# Substitutions in a minibinder against a Pseudomonas PilZ domain-containing protein

The target was a PilZ domain-containing protein from Pseudomonas.

Target sequence: MGQLDQQYSEKRDFIRMTVDAEVTATARGQRIQATCHDLSGNGIQLRAKCDWALGEKVEVHLPSHSQELADYNAMTEVVRVEELPDGYRILGLSVIRP

Starting binder sequence: SELSEKELRRVFRRYVIKPAENFPNPLIGFIFGYLLLKKFKKLLKKMKKGKISSKKAIKKLKRHAKRLYKALQ

All structures and binding effects described here were computed predictions, not measurements.

## L27F and Y34V

The first mutant combined L27F and Y34V, and its predicted affinity fell far below that of the starting design. In binder helix 2, Phe27 retained the leucine's contacts with target Ile44 and Tyr72, while Val34, like the tyrosine before it, only grazed the target. However, the binder shifted, and its Asn25 lost a hydrogen bond to the backbone of target Gly41. Either change in side-chain size could have been responsible.

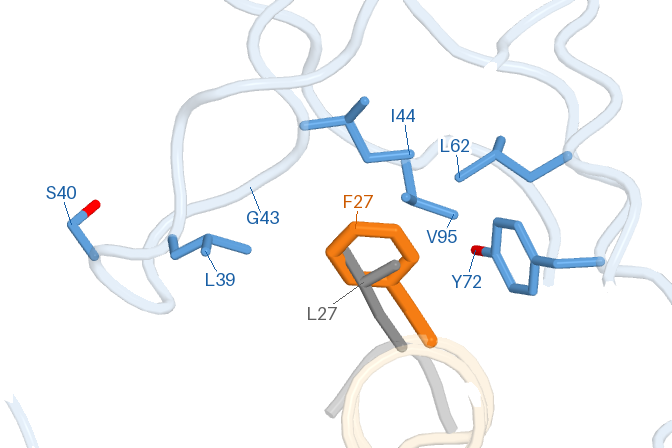
L27F, with the old side chain in gray, the new one in orange and target residues, including Ile44 and Tyr72, in blue. In every panel, a dashed line is a polar contact in that particular model; the text follows the consensus of the predictions, so the two can differ.

## L27I and L68E

Altering the binder by L27I and L68E loosened its modelled grip. Ile27 still met target Tyr72 but exchanged Ile44 for Ser40 and Gly41. In binder helix 3, Glu68 gave up the leucine's contact with target Tyr8. The loss of either hydrophobic contact might have explained the decline.

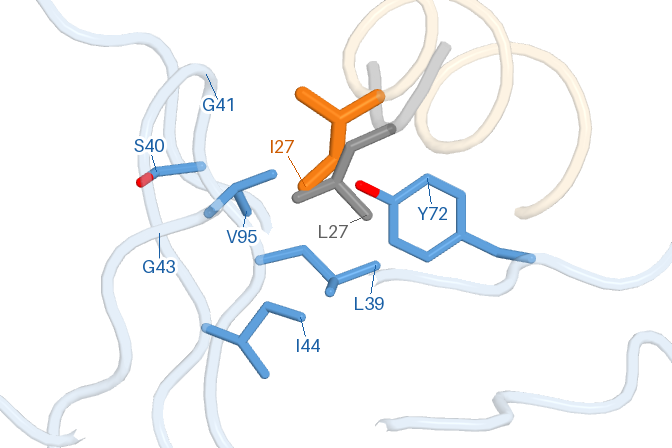
L27I beside target Ser40, Gly41, Ile44 and Tyr72.

## R9Y and L35T

With R9Y and L35T in place, the binder was predicted to match the starting design, which was retained. Tyr9, in binder helix 1, lay against target Glu68 without the arginine's salt bridge, and the smaller Thr35 hardly reached target Met17. Neither original interaction therefore seemed essential.

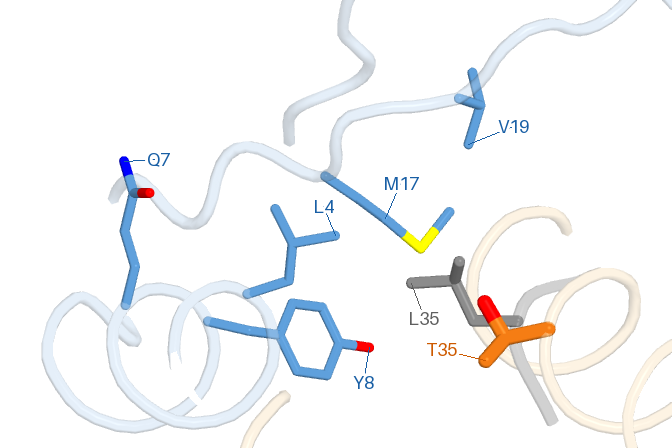
L35T near target Tyr8, Met17 and Val19.

## A71M

The substitution A71M neither raised nor lowered predicted affinity. Ala71, in binder helix 3, had only brushed target Arg12, and the longer methionine found no lasting partner, suggesting that this position contributed little.

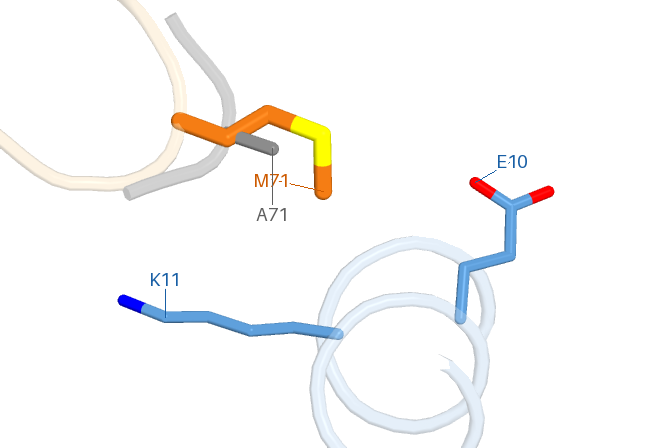
A71M near target Glu10 and Lys11.

## L37P and R67N

Introducing L37P and R67N greatly loosened the predicted grip. Binder Leu37 had rested against target Ser66, and binder Arg67 had lightly touched target Tyr8, but the mutant could not be placed reliably. Proline lacks the backbone amide hydrogen that a helix uses, so disruption of helix 2 was plausible, although L37P was not tested alone.

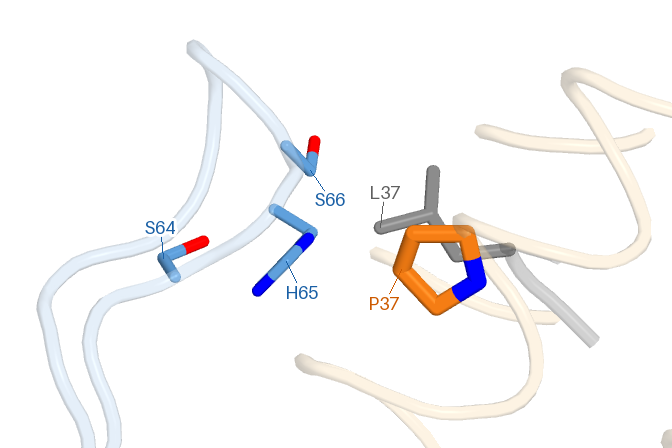
L37P beside target Ser64, His65 and Ser66.

## F30L and I31L

With F30L and I31L, the binder was expected to underperform the starting design by a wide margin. Binder Phe30 had nestled among target Leu62, Ser64, Leu69, Asp71 and Tyr72, while binder Ile31 had met target Met17 and Leu39. No dependable binding arrangement emerged for the mutant. Because both positions stayed hydrophobic, size or shape probably mattered at one or both.

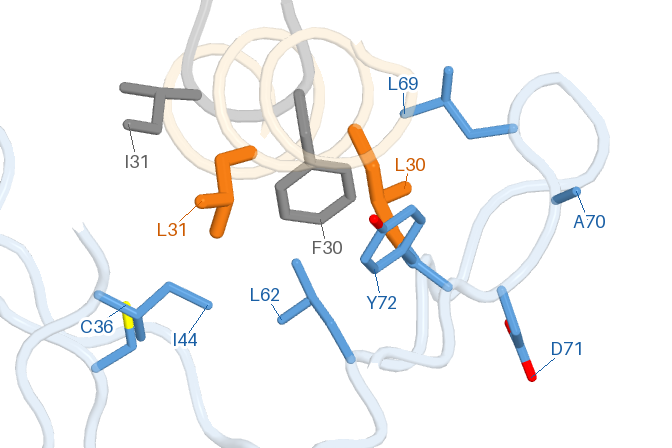
F30L and I31L with target Leu62, Leu69, Asp71 and Tyr72.

## F30E and L68Y

The pair F30E and L68Y sharply lowered computed affinity. The binder's position became uncertain, leaving it unclear whether its Tyr68 could replace the leucine against target Tyr8. Glu30 would have brought a charge between target Leu62, Leu69 and Tyr72, probably a costly replacement for an aromatic ring.

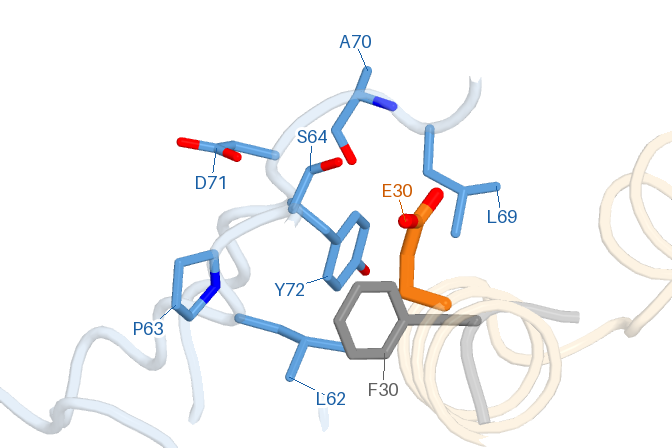
F30E among target Leu62, Leu69, Asp71 and Tyr72.

## I17K and F30L

When the binder received I17K and F30L, its modelled hold became much weaker, and no reliable complex was obtained. Ile17, in binder helix 1, had contacted target Glu68 and Leu69, and lysine may have suited the latter poorly. This was also another large loss involving removal of the Phe30 ring, pointing to its importance without isolating it.

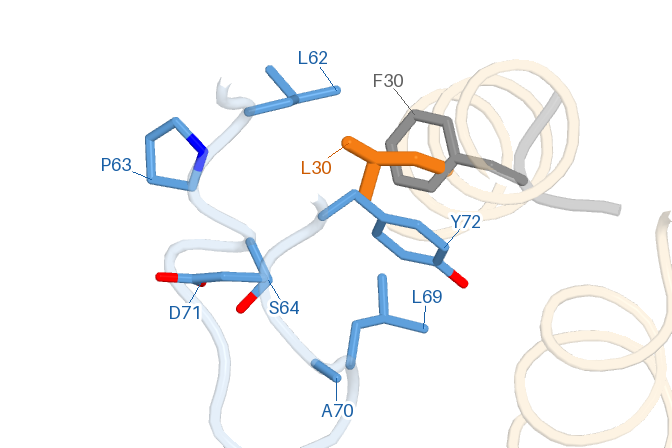
F30L among target Leu62, Ser64, Leu69 and Tyr72.

## I28N and L35E

Carrying I28N and L35E, the binder was predicted to fall far short of the starting design. Its Ile28 had lain against target Gly41 and its Leu35 against target Met17, whereas the mutant's contacts were too uncertain to assign. Adding an amide and a charge presumably spoiled the hydrophobic face of helix 2.

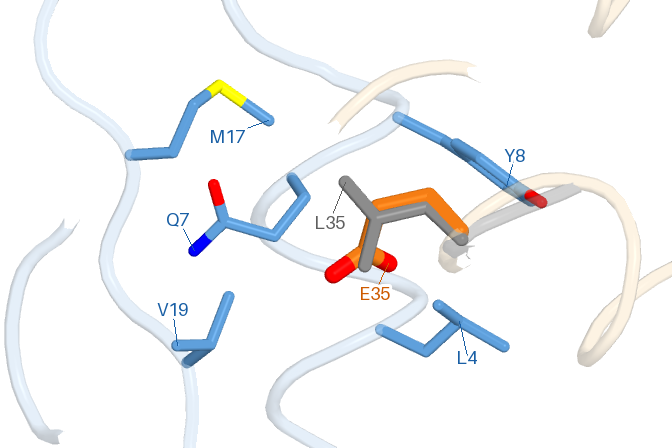
L35E, with the mutant laid onto the earlier design's pose, near target Tyr8, Met17 and Val19.

## L35M and K70D

Together, L35M and K70D left predicted affinity essentially unchanged. The flexible, nonpolar Met35 preserved contact with target Met17 and also reached Leu4 and Tyr8. Binder Asp70 lost the lysine's faint contact with target Arg12. The broader reach of Met35 thus came with no net benefit, and neither substitution was kept.

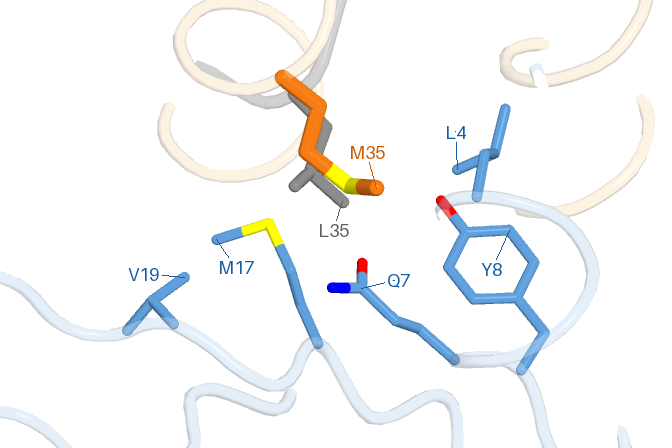
L35M near target Leu4, Tyr8 and Met17.

## L27V

The binder was altered by L27V alone, which markedly loosened its computed grip. The shorter valine kept target Tyr72 but traded Ile44 for Leu39 and Gly41. The binder shifted, separating its Ile28 from target Gly41 and its Phe30 from target Ser64. Position 27 therefore seemed to influence how the whole of helix 2 was seated.

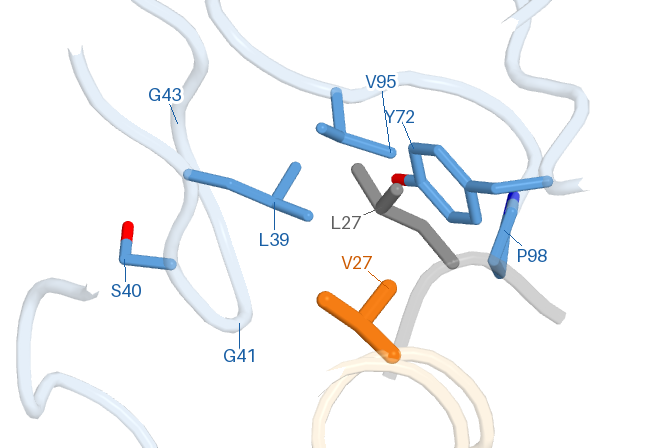
L27V beside target Leu39, Gly41 and Tyr72.

## G33Y and K39Y

With G33Y and K39Y, the binder fared much worse than the starting design in the predictions. Whereas its Gly33 had only skimmed target Leu69, Tyr33 pressed against Leu69 and Ser64 and hydrogen-bonded to the Ser64 backbone. Binder position 39 remained without a partner.

Despite further new contacts nearby, the binder lost the salt bridge from Arg9 to target Glu68, along with the contacts of Ile17 with target Leu69 and Leu37 with target Ser66. A bulky ring in place of glycine may have displaced these neighbors.

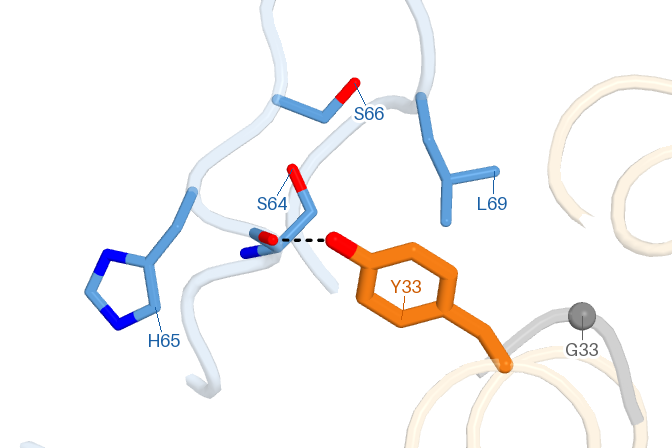
G33Y beside target Ser64, Ser66 and Leu69.

## I28L and K42I

The mutant with I28L and K42I had about the same predicted affinity as the starting design, still the best design so far. Binder Leu28 covered target Gly41 as isoleucine had, and position 42 made no persistent contact in either form. Position 28 apparently accepted either aliphatic shape.

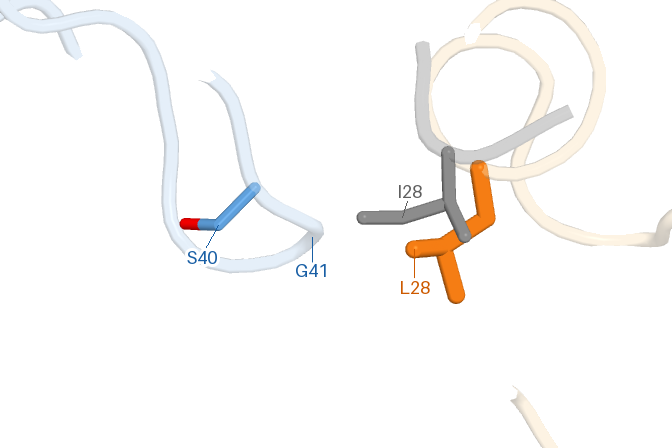
I28L beside target Ser40 and Gly41.

## F30W and L72F

Introducing F30W and L72F tightened the predicted grip, and both were carried forward in the new best design so far. Binder Trp30 retained target Leu62, Ser64, Leu69 and Tyr72, exchanged Asp71 for Leu39, and formed a hydrogen bond to the backbone of target Ala70. The indole offered a larger surface and an NH donor, which plausibly suited a hydrophobic site with an accessible backbone carbonyl.

In binder helix 3, Leu72 had scarcely reached target Ile15 and Met17, whereas Phe72 lay against Tyr8 and Ile15. Binder Ile28 and Tyr34 also gained contacts. The improvement could not be assigned to either substitution alone.

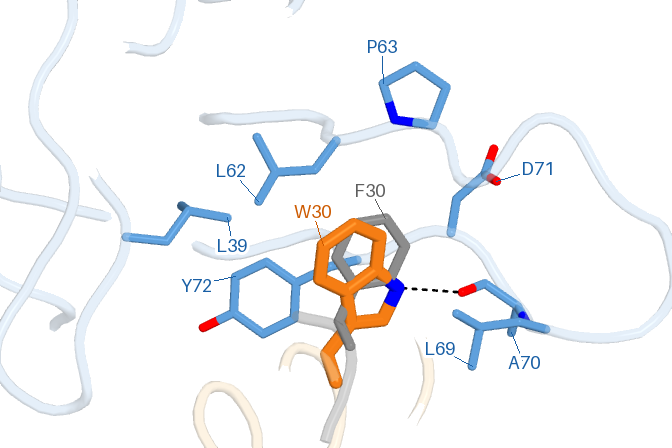
F30W among target Leu39, Leu62, Leu69, Ala70 and Tyr72.

## L37T

With L37T in place, the binder was predicted to match the best design so far, and the substitution was not kept. Leu37 had contacted target Ser66, Glu68 and Leu69, while threonine only brushed Ser66 and Leu69. New contacts from binder Arg13 and Ile17 to target Glu68 may have compensated.

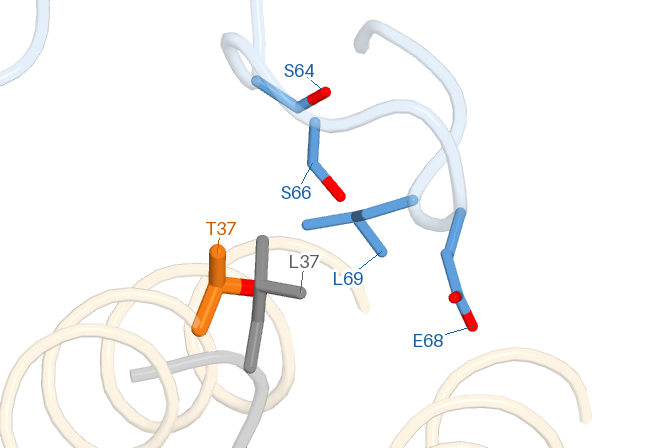
L37T beside target Ser66, Glu68 and Leu69.

## L35E and L37I

Relative to the best design so far, L35E with L37I greatly lowered predicted affinity. Binder Glu35 kept target Met17 but lost Gln6 and Tyr8, binder Ile37 kept target Ser66 and Leu69 but lost Glu68, and the binder shifted. Since threonine had been tolerated at each position, a charge beside the nonpolar target Met17 was the likelier cause, although L35E was never isolated.

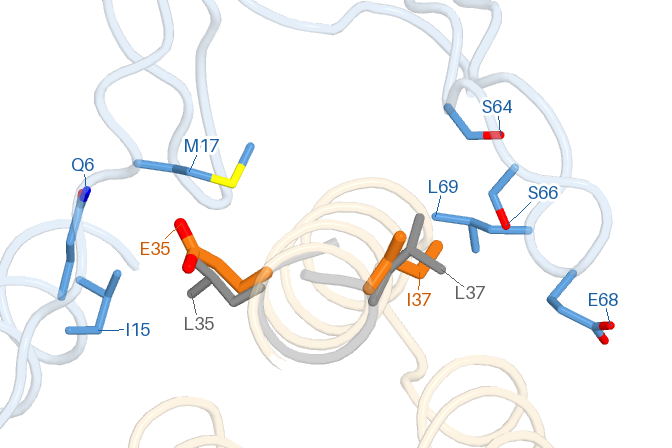
L35E and L37I with target Gln6, Met17, Ser66 and Leu69.

## R9S and F40W

Altering the binder by R9S and F40W left its modelled grip as it was, and neither was adopted. Ser9 replaced the salt bridge to target Glu68 with a hydrogen bond, while binder Trp40 lost the phenylalanine's contact with that same residue. As with R9Y, a positive charge at position 9 seemed dispensable.

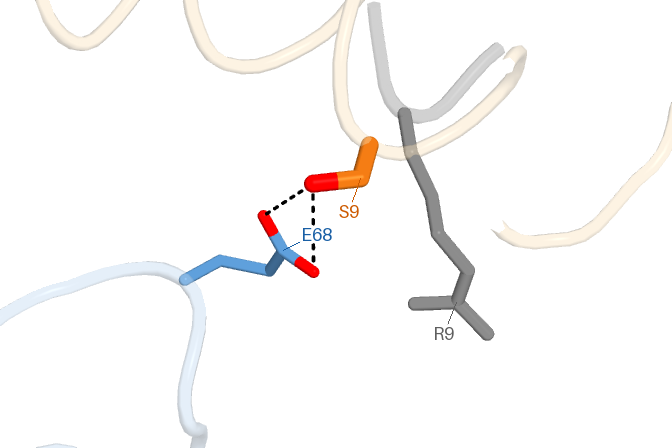
R9S beside target Glu68, with the old binder laid onto the new pose.

## L27T

With L27T, the binder was predicted to outbind the best design so far, and the substitution was carried forward. Leu27 had rested against target Tyr72; threonine kept that contact, added a hydrogen bond to it, and also met target Leu39 and Gly41. Binder Trp30 gained contact with target Asp71.

The similarly shaped valine had reached the same target residues yet fared badly, suggesting that the hydroxyl made the difference. Valine was tested before F30W and L72F, however, so the comparison was imperfect.

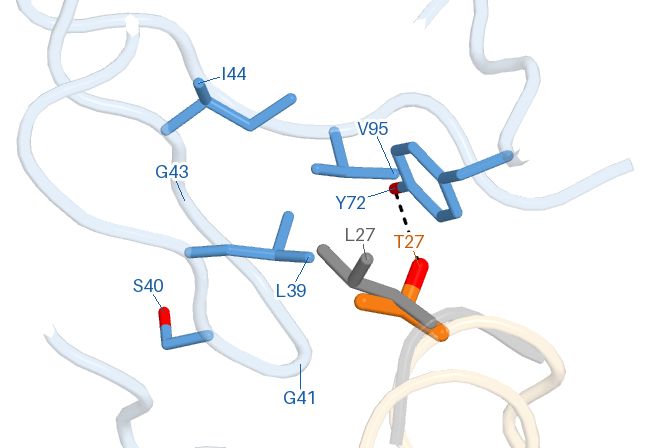
L27T beside target Leu39, Gly41 and Tyr72.

## F12H and R13Y

The combination of F12H and R13Y lowered predicted affinity far below that of the best design so far. In binder helix 1, His12 retained only a trace of the phenylalanine's contact with target Glu68, and Tyr13 lost the arginine's already marginal one. The binder moved, and its Arg9, Asn25 and Trp30 lost packing against target Glu68, Gly41 and Asp71, respectively. One or both original residues may have helped orient the binder, but the local contacts did not explain so large a loss.

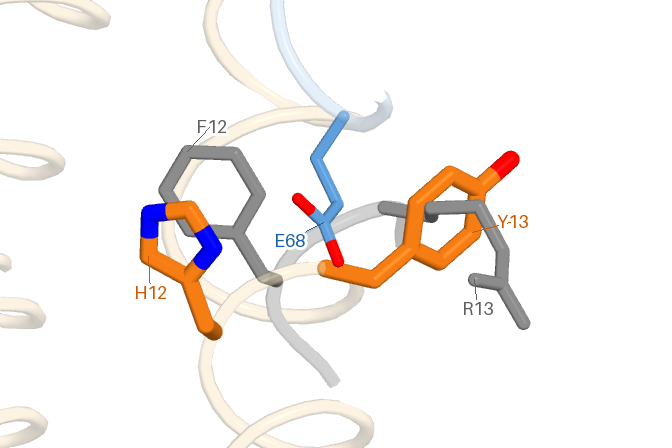
F12H and R13Y near target Glu68.

## The design with L27T, F30W and L72F

The best design overall carried L27T, F30W and L72F. Its interface was modelled with confidence, and it was predicted to bind better than the starting design.

Final sequence: SELSEKELRRVFRRYVIKPAENFPNPTIGWIFGYLLLKKFKKLLKKMKKGKISSKKAIKKLKRHAKRLYKAFQ

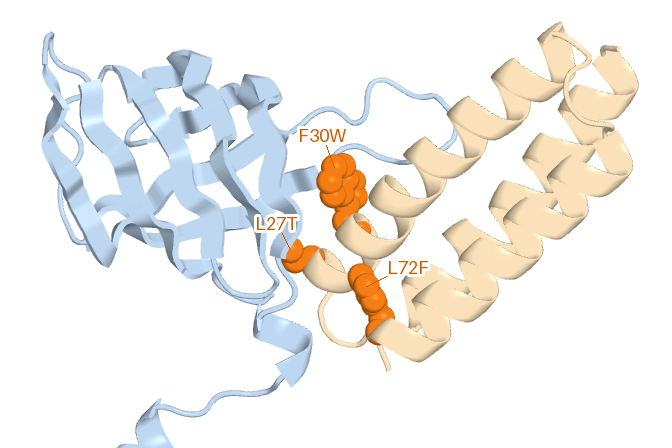
The final complex, with the target in pale blue, the binder in pale orange and the side chains from L27T, F30W and L72F as orange spheres.

The predictions favored an interface carried by binder helix 2. Position 30 appeared to need a large aromatic side chain among target Leu62, Leu69 and Tyr72, with tryptophan also bonding to the Ala70 backbone. Position 27 did best with a small hydroxyl-bearing residue that bonded to target Tyr72. Nonpolar binder residues at 28, 31 and 35, joined by Phe72, covered target Ile15, Met17 and Leu39 to Gly41, while binder Phe12 and Ile17 met target Glu68 and Leu69.

Binder positions 9 and 71 tolerated the changes tried, and 35 and 37 accepted threonine. The predictions disfavored valine at 27 and, on the evidence of paired substitutions only, phenylalanine or isoleucine at 27, loss of the ring at 30, bulk at 33, glutamate at 35, proline at 37, and joint replacement of Phe12 and Arg13.